The target was the DUF4817 domain-containing protein from Araneoidea.

Target sequence: MWTPQQKAQCVSWFIETKSDTQVQRNFRTNFQRDPPSRPSIRAWHTSFMSTGSVLHKSGAGRPSTSPENVERIRP

Starting minibinder: EEEEEEEEEEEEEELLEEIERELKKAKKMAKEVARISGGPEAVRMMRGIVSLVTSLRNGGMPPKLIKKIVKTFLKAFIKRIKALLKKKQ

Computed backbone of the complex, before any changes:
């Protein structure tokens, strides 16, 4: 489980360095703990760029998908 | 020693005021971009940043660190809205 502070710091470092590996190094130095996975760091950055927040983890769906919940065939 | 503590409290208040000024500027830009682009992306992103700052303050993060993080996030926000404006041209 990751705190808002830890997530924010990771995203901030990712914006600055463009390197998920460097974020892991910074995290280890700063928090003295195992860092988040590289995919997690990238996902948090993507969430921030999409919604402006790293706090919520709502649904996995696409951000801008048209609803086709009664679609019987591919459009 | 107490003098130093009082100076640190004033410095922290100045940092928080700087953060609020930066957020105010970004909120203005977000509203203008939303008006021009017709989409919610800039306002949504700005709302997320404000919510994050609130969480960091409630969690007790030092104002110096909050300012650093906010500045980094706002730089990314500005690049994002500039890109949005170019695509709407």
């Amino acid at each position: 489980m990751w705190t808002p502070q830890q997530k924010a710091q990771c995203v901030s470092w990712f914006i600055e360095t463009k390197s998920d590996t460097q974020v892991q190094r910074n995290f280890r130095t700063n928090f003295q703990r195992d860092p988040p996975s590289r995919p997690s760091i990238r996902a948090w950055h993507t969430s921030f760029m999409s919604t402006g927040s790293v706090l919520h983890k709502s649904g996995a769906g696409r951000p801008s998908t048209s609803p086709e919940n009664v679609e019987r065939i591919r459009p | 020693e107490e003098e130093e503590e009082e100076e640190e409290e004033e410095e922290e208040e100045e940092l928080l005021e700087e953060i609020e000024r930066e957020l105010k500027k970004a909120k203005k830009m977000a509203k203008e971009v939303a008006r021009i682009s017709g989409g919610p992306e800039a306002v949504r992103m700005m709302r997320g940043i404000v919510s994050l700052v609130t969480s960091l303050r409630n969690g007790g993060m030092p104002p110096k660190l909050i300012k650093k993080i906010v500045k980094t996030f706002l730089k990314a926000f500005i690049k994002r809205i500039k890109a949005l404006l170019k695509k709407k041209q």

All structures and outcomes here came from computational predictions assessed at the interface, not from measurements.

## Step 1: Gly48 and Phe73

The binder's Gly48 (helix 2) was changed to Thr and Phe73 (helix 3) to Met. Gly48 had grazed target Gly52 and Ser53, while Phe73 had nestled against target Ala8, Val11, Ser12, Ile15 and Phe48. In a word, predicted binding was worse. No reliable pose emerged, and the starting design remained the parent sequence.

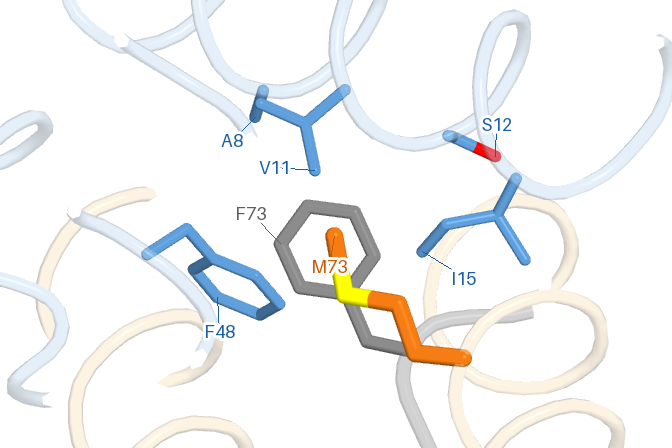
Phe73 to Met beside target Ala8, Val11, Ser12, Ile15 and Phe48, with the old side chain gray, the new one orange and the target blue. Here and below, any dashes link polar atoms that lie close in one sampled model; the description keeps to bonds found in a majority of the models.

## Step 2: Leu56, Phe73 and Ala76

Binder Leu56 went to Phe, Phe73 to Met and Ala76 to Leu. Leu56 had rested on target Gln5 and Ala8, and Ala76 on target Ile15. The change badly hurt predicted binding. The pose was uncertain, though two enlarged side chains may have crowded the interface.

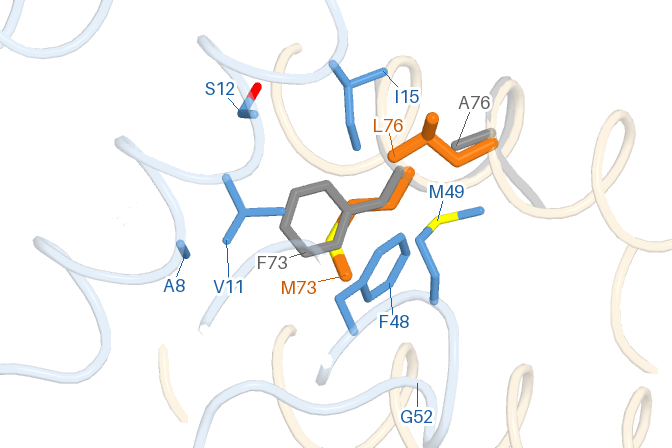
Phe73 to Met and Ala76 to Leu, overlaid on the earlier pose near target Ile15, Phe48 and Met49.

## Step 3: Leu56, Met61, Ala76 and Arg80

Binder Leu56 went to Thr, Met61 to Thr, Ala76 to Trp and Arg80 to Ile. The loop residue Met61 had touched target Gln5, and Arg80 target Met49. When these substitutions were introduced, modelled binding declined sharply. The binder could not be placed reliably; Trp may have been too bulky for Ala76's spot.

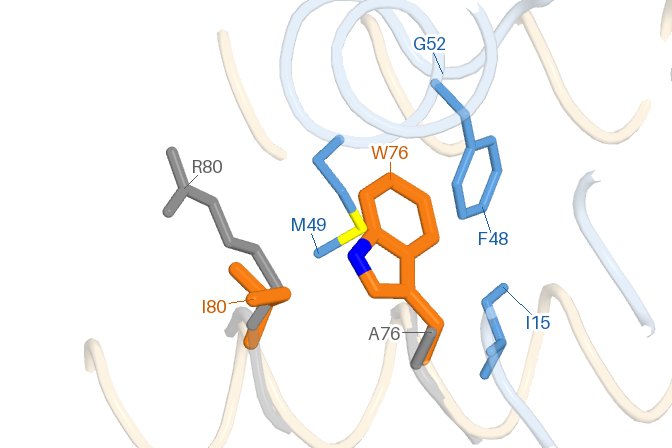
Ala76 to Trp and Arg80 to Ile, overlaid on the earlier pose near target Ile15, Phe48 and Met49.

## Step 4: Lys68 and Thr72

On binder helix 3, Lys68 went to Arg and Thr72 to Val. Lys68 had lacked a lasting contact, while Thr72 had lain against target Ser12, Ile15 and Glu16, hydrogen-bonding to the last. The predicted consequence was strengthened binding, and this became the parent sequence.

Val72 kept those neighbours without the hydrogen bond, Arg68 stayed unengaged, and binder Leu52 gained target Val54. A methyl in place of a hydroxyl plausibly suited the nonpolar Ile15, although neither substitution was tested alone.

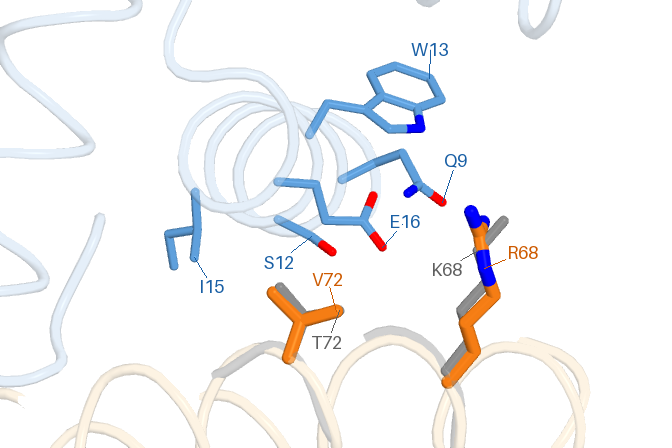
Thr72 to Val and Lys68 to Arg, with target Ser12, Ile15 and Glu16.

## Step 5: Arg44 and Arg80

Binder Arg44, which had leaned on target Thr51, went to Gln. Arg80, now just brushing target Met49, went to Glu. Once these were in place, the binder was predicted to hold much more loosely. Both new residues only skimmed those partners, and binder Ser55 lost target Pro4, despite small gains elsewhere. Losing two long, positive side chains may have mattered, but the contacts did not explain so large a drop.

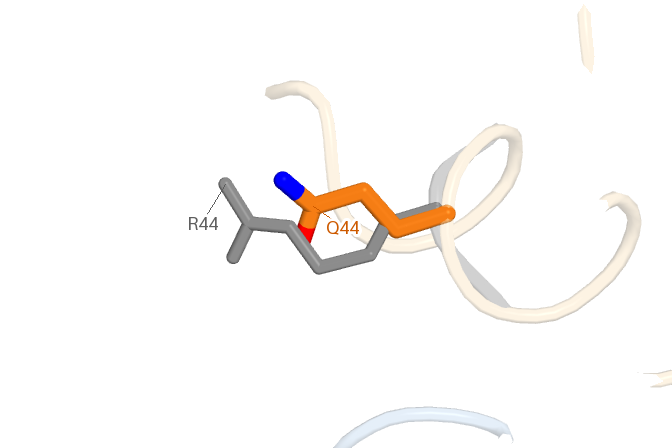
Arg44 to Gln, with the old binder overlaid on the new pose and no target residue near enough to draw.

## Step 6: Ile49 and Phe73

Binder Ile49 went to Leu and Phe73 to Met. Ile49 had touched target Phe48 and shared a backbone hydrogen bond with target Gly52. The variant was expected to bind more weakly than its parent. Leu49 kept the bond but lost Phe48, Met73 lost target Ser12 and Ile15, and binder Arg44 and Met45 also shed contacts. Flexible Met probably covered this largely hydrophobic patch less fully than a flat ring.

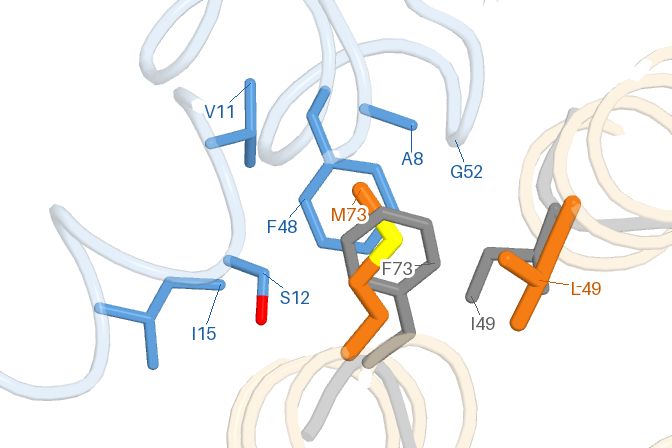
Phe73 to Met and Ile49 to Leu, with target Ser12, Ile15, Phe48 and Gly52.

## Step 7: Leu65, Arg68 and Phe73

Binder Leu65, which had grazed target Gln9, went to Met, the unengaged Arg68 to Asn, and Phe73, in its hydrophobic patch, to Trp. The predicted verdict, in a word, was worse. Trp73 hydrogen-bonded to target Ser12 but lost Val11 and Ile15, while binder Leu52 traded target Ala8 and Val54 for Phe48. With positions 65 and 68 little changed, the larger ring seemed a poor fit.

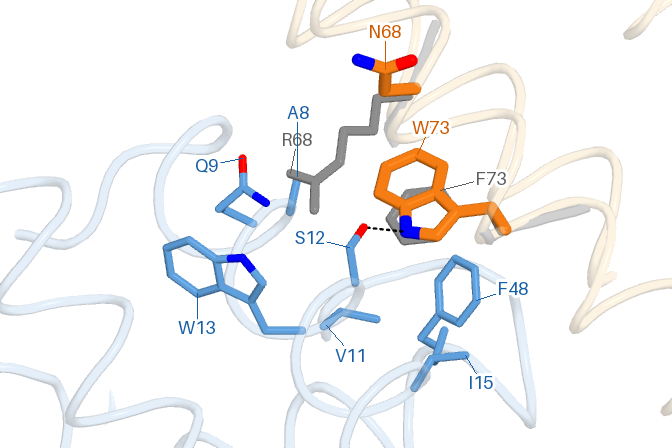
Phe73 to Trp and Arg68 to Asn, with target Val11, Ser12, Ile15 and Phe48.

## Step 8: Ile49, Arg68 and Phe73

Binder Ile49 went to Val, Arg68 to Glu and Phe73 to His. Ile49 and Phe73 had both contacted target Phe48. The change hurt computed binding severely and left no trustworthy pose. Shorter Val and polar His may both have weakened the hydrophobic contact.

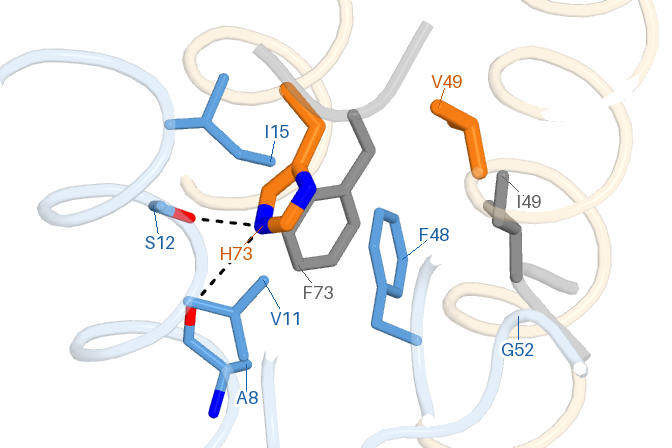
Phe73 to His and Ile49 to Val, with target Val11, Ile15 and Phe48.

## Step 9: Gly48, Arg68 and Arg80

Binder Gly48 went to Ala, Arg68 to His and Arg80 to Leu. Gly48 had skimmed target Thr51, Gly52 and Ser53, and Arg80 target Met49. When these entered the parent sequence, predicted binding fell steeply. The pose was unresolved, but this result and step 1 were consistent with little room for a side chain at binder position 48.

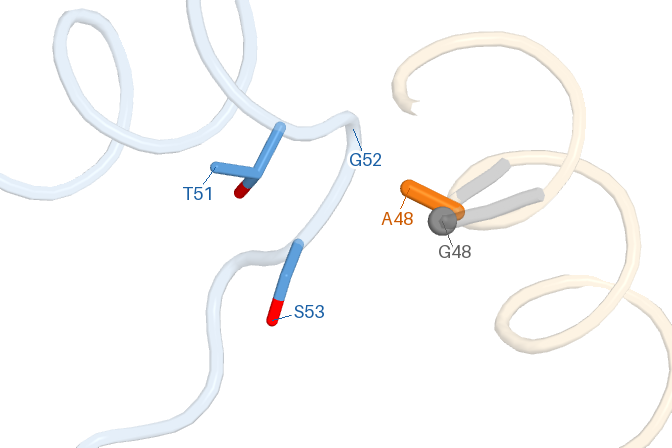
Gly48 to Ala, overlaid on the earlier pose beside target Thr51, Gly52 and Ser53.

## Step 10: Glu4 and Leu52

Binder Glu4, on helix 1 with no lasting contact, went to Asn. Leu52, on helix 2 against target Ala8 and Val54, went to Thr. The modelled consequence was stronger binding, and both substitutions were carried forward.

Thr52 exchanged that packing for a hydrogen bond to the backbone of target Val54, and binder Ser55 shifted from target Pro4 to Leu55. Asn4 stayed unengaged. A small polar residue likely suited the exposed backbone of this target loop, though its effect was not isolated.

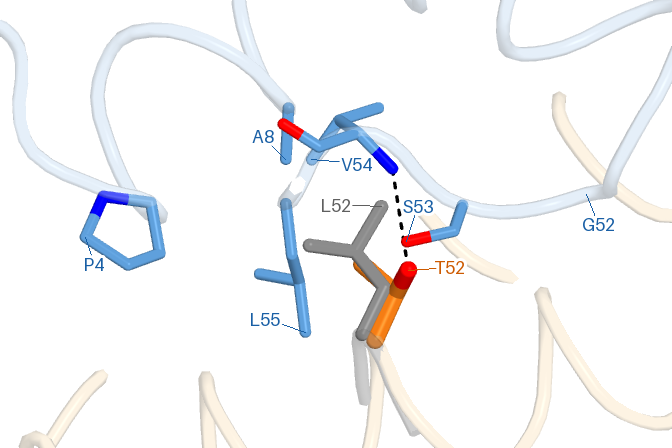
Leu52 to Thr, with target Ala8, Val54 and Leu55.

## Step 11: Arg44, Ile49, Ile69 and Val72

Binder Arg44 went to Tyr, Ile49 to Val, Ile69 to Arg and Val72 back to Thr. Ile69 had covered target Ala8, Gln9 and Ser12, with Val72 alongside on Ser12, Ile15 and Glu16. With these adopted, the binder was predicted to grip far more loosely. No dependable pose resulted; putting a charge into Ile69's packed position was one possible cause.

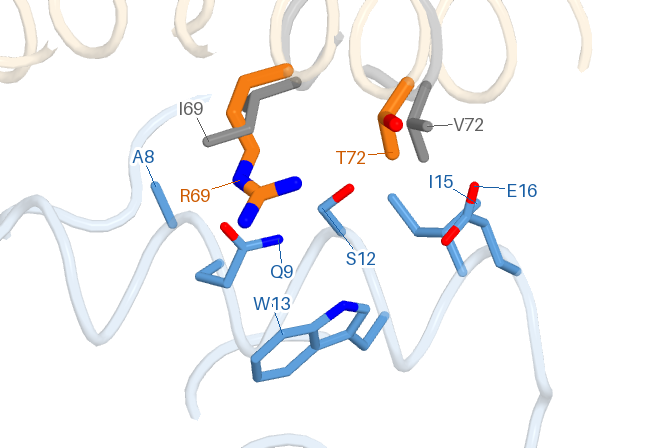
Ile69 to Arg and Val72 to Thr, overlaid on the earlier pose near target Ala8, Ser12 and Ile15.

## Step 12: Met45 and Leu56

Binder Met45 and Leu56 both went to Tyr. Met45 had lain across target Phe48, Met49 and Gly52, and Leu56 across target Pro4, Gln5 and Ala8. The variant was expected to bind much more weakly than its parent. Its placement was uncertain, perhaps because rigid rings could not fit where aliphatic chains had.

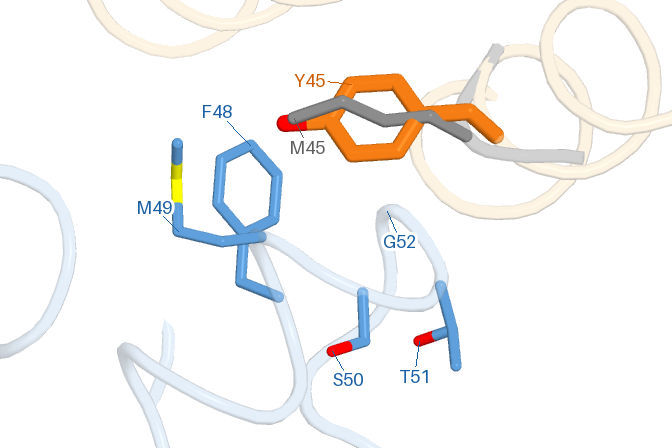
Met45 to Tyr, with target Phe48, Met49 and Gly52.

## Step 13: Arg44, Thr52 and Ser55

Binder Arg44 went to Asn, Thr52 to His and Ser55 to Met. They had contacted target Thr51, the Val54 backbone and Leu55, respectively. Summed up, predicted binding was far worse.

His52 kept the hydrogen bond and added packing on target Ser53, Val54 and Leu55, and Met55 reached target Pro4. However, Asn44 only grazed Thr51, and binder Ile49, Ile69 and Phe73 lost target Gly52, Gln9 and Ile15, respectively. The added bulk may have levered the binder away from its main patch.

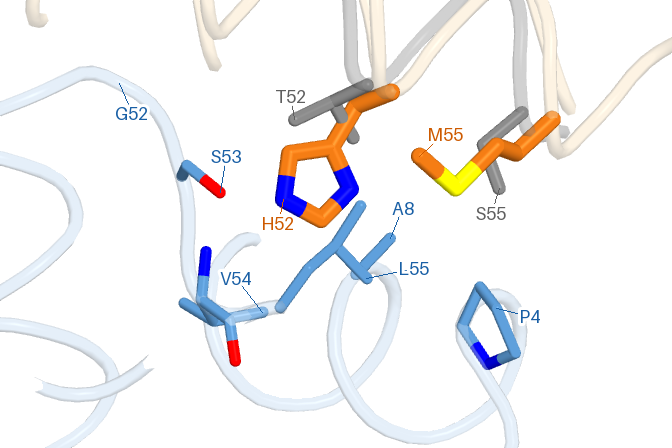
Thr52 to His and Ser55 to Met, with target Pro4, Ser53, Val54 and Leu55.

## Step 14: Met45, Leu56, Leu65 and Arg68

Binder Met45 went to Leu, Leu56 to Met, Leu65 to Ile and Arg68 to Phe. The first two had sat against target Phe48 and Ala8, respectively, and the others had contributed little. The change greatly hurt modelled binding. Leu45 touched only target Thr51, which binder Arg44 lost. Met56 lost target Pro4, and Ile65 and Phe68 made only glancing contacts. Branched Leu probably lacked Met45's reach to target Phe48 and Met49.

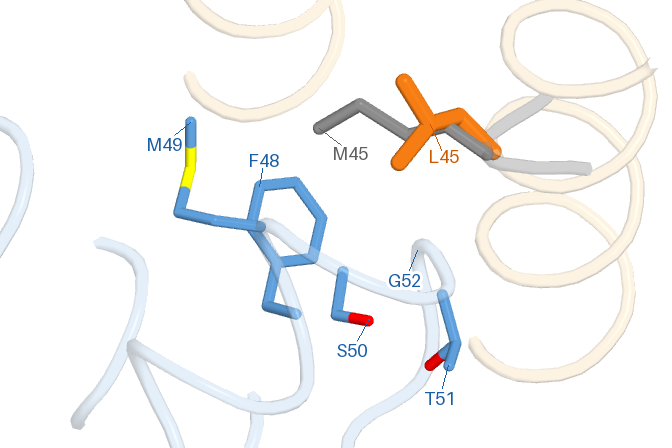
Met45 to Leu, with target Phe48, Met49 and Thr51.

## Step 15: Met46, Lys64, Arg68 and Arg80

Binder Met46 went to Leu, Lys64 to Ala, Arg68 to Gln and Arg80 to Lys. Only Arg80 had touched the target, lightly, at Met49. When these were introduced, predicted binding improved, giving a new parent sequence.

Lys80 hydrogen-bonded to the backbone of target Met49, and binder Ala76 also reached Met49, while Ile69 lost target Gln9. Lysine's amine may have been well placed for a backbone carbonyl, but the other three substitutions, though still unengaged, could have contributed.

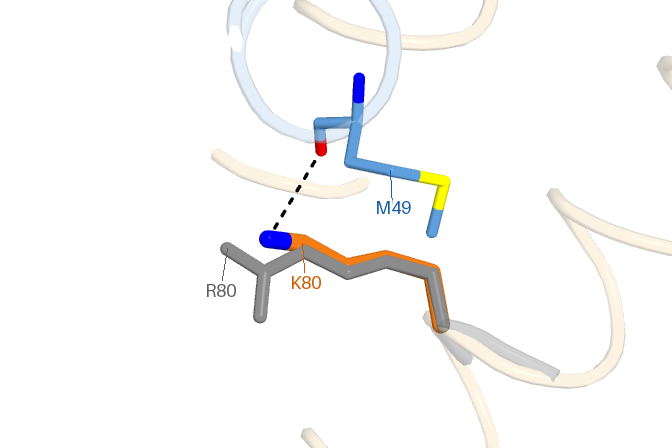
Arg80 to Lys, with target Met49.

## Step 16: Glu1, Lys75 and Ile78

Binder Glu1 went to Ser, Lys75 to Arg and Ile78 to Leu; none had held a lasting contact. The computed consequence was strengthened binding, and all three were kept. Arg75 brushed target Ile15 and Glu16, and binder Met45 lost target Gly52. Attraction to Glu16 was conceivable, but the contacts did not clearly explain the gain.

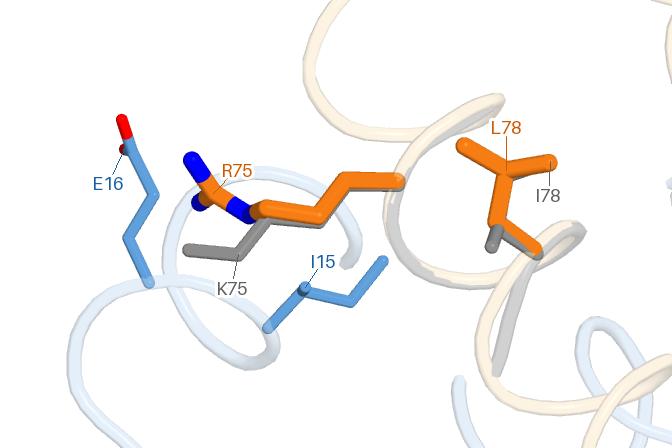
Lys75 to Arg and Ile78 to Leu, with target Ile15 and Glu16.

## The resulting design

The best design combined steps 4, 10, 15 and 16. It had a confidently modelled interface and was predicted to bind far better than the start.

Final sequence: SEENEEEEEEEEEELLEEIERELKKAKKMAKEVARISGGPEAVRMLRGIVSTVTSLRNGGMPPALIKQIVKVFLRAFLKKIKALLKKKQ

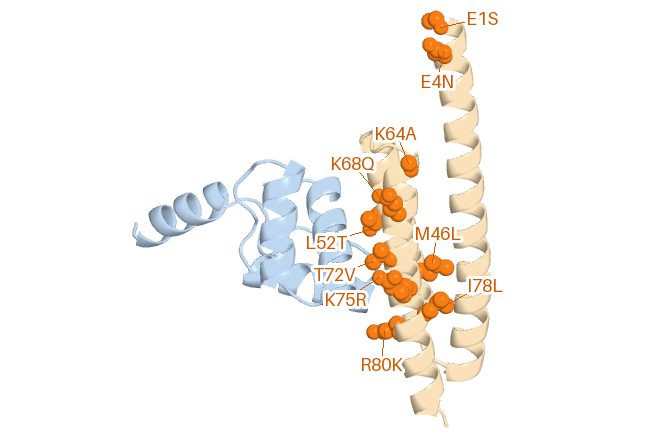
The final complex, with the target pale blue, the binder pale orange and side chains differing from the start as orange spheres.

## What the predictions favored

The predictions favored a snug hydrophobic centre: binder Phe73 on target Ala8, Val11, Ser12, Ile15 and Phe48, with Met45 and Ile49 also on Phe48. Around it, they favored Val72 and a small Ala76 against target Ile15, and Leu56 against target Pro4, Gln5 and Ala8. At the edges, compact Thr52 bonded to the backbone of target Gly52 and Val54, and Lys80 to that of target Met49.

Since substitutions were always made in groups, individual effects remained inferences. The predictions argued against replacing binder Phe73, Met45, Ile49 or Arg44, enlarging Gly48 or Ala76, putting rings at positions 52 or 56, and removing the positive charge at 80. Extra contacts or hydrogen bonds were not favored when they came at the expense of the central packing.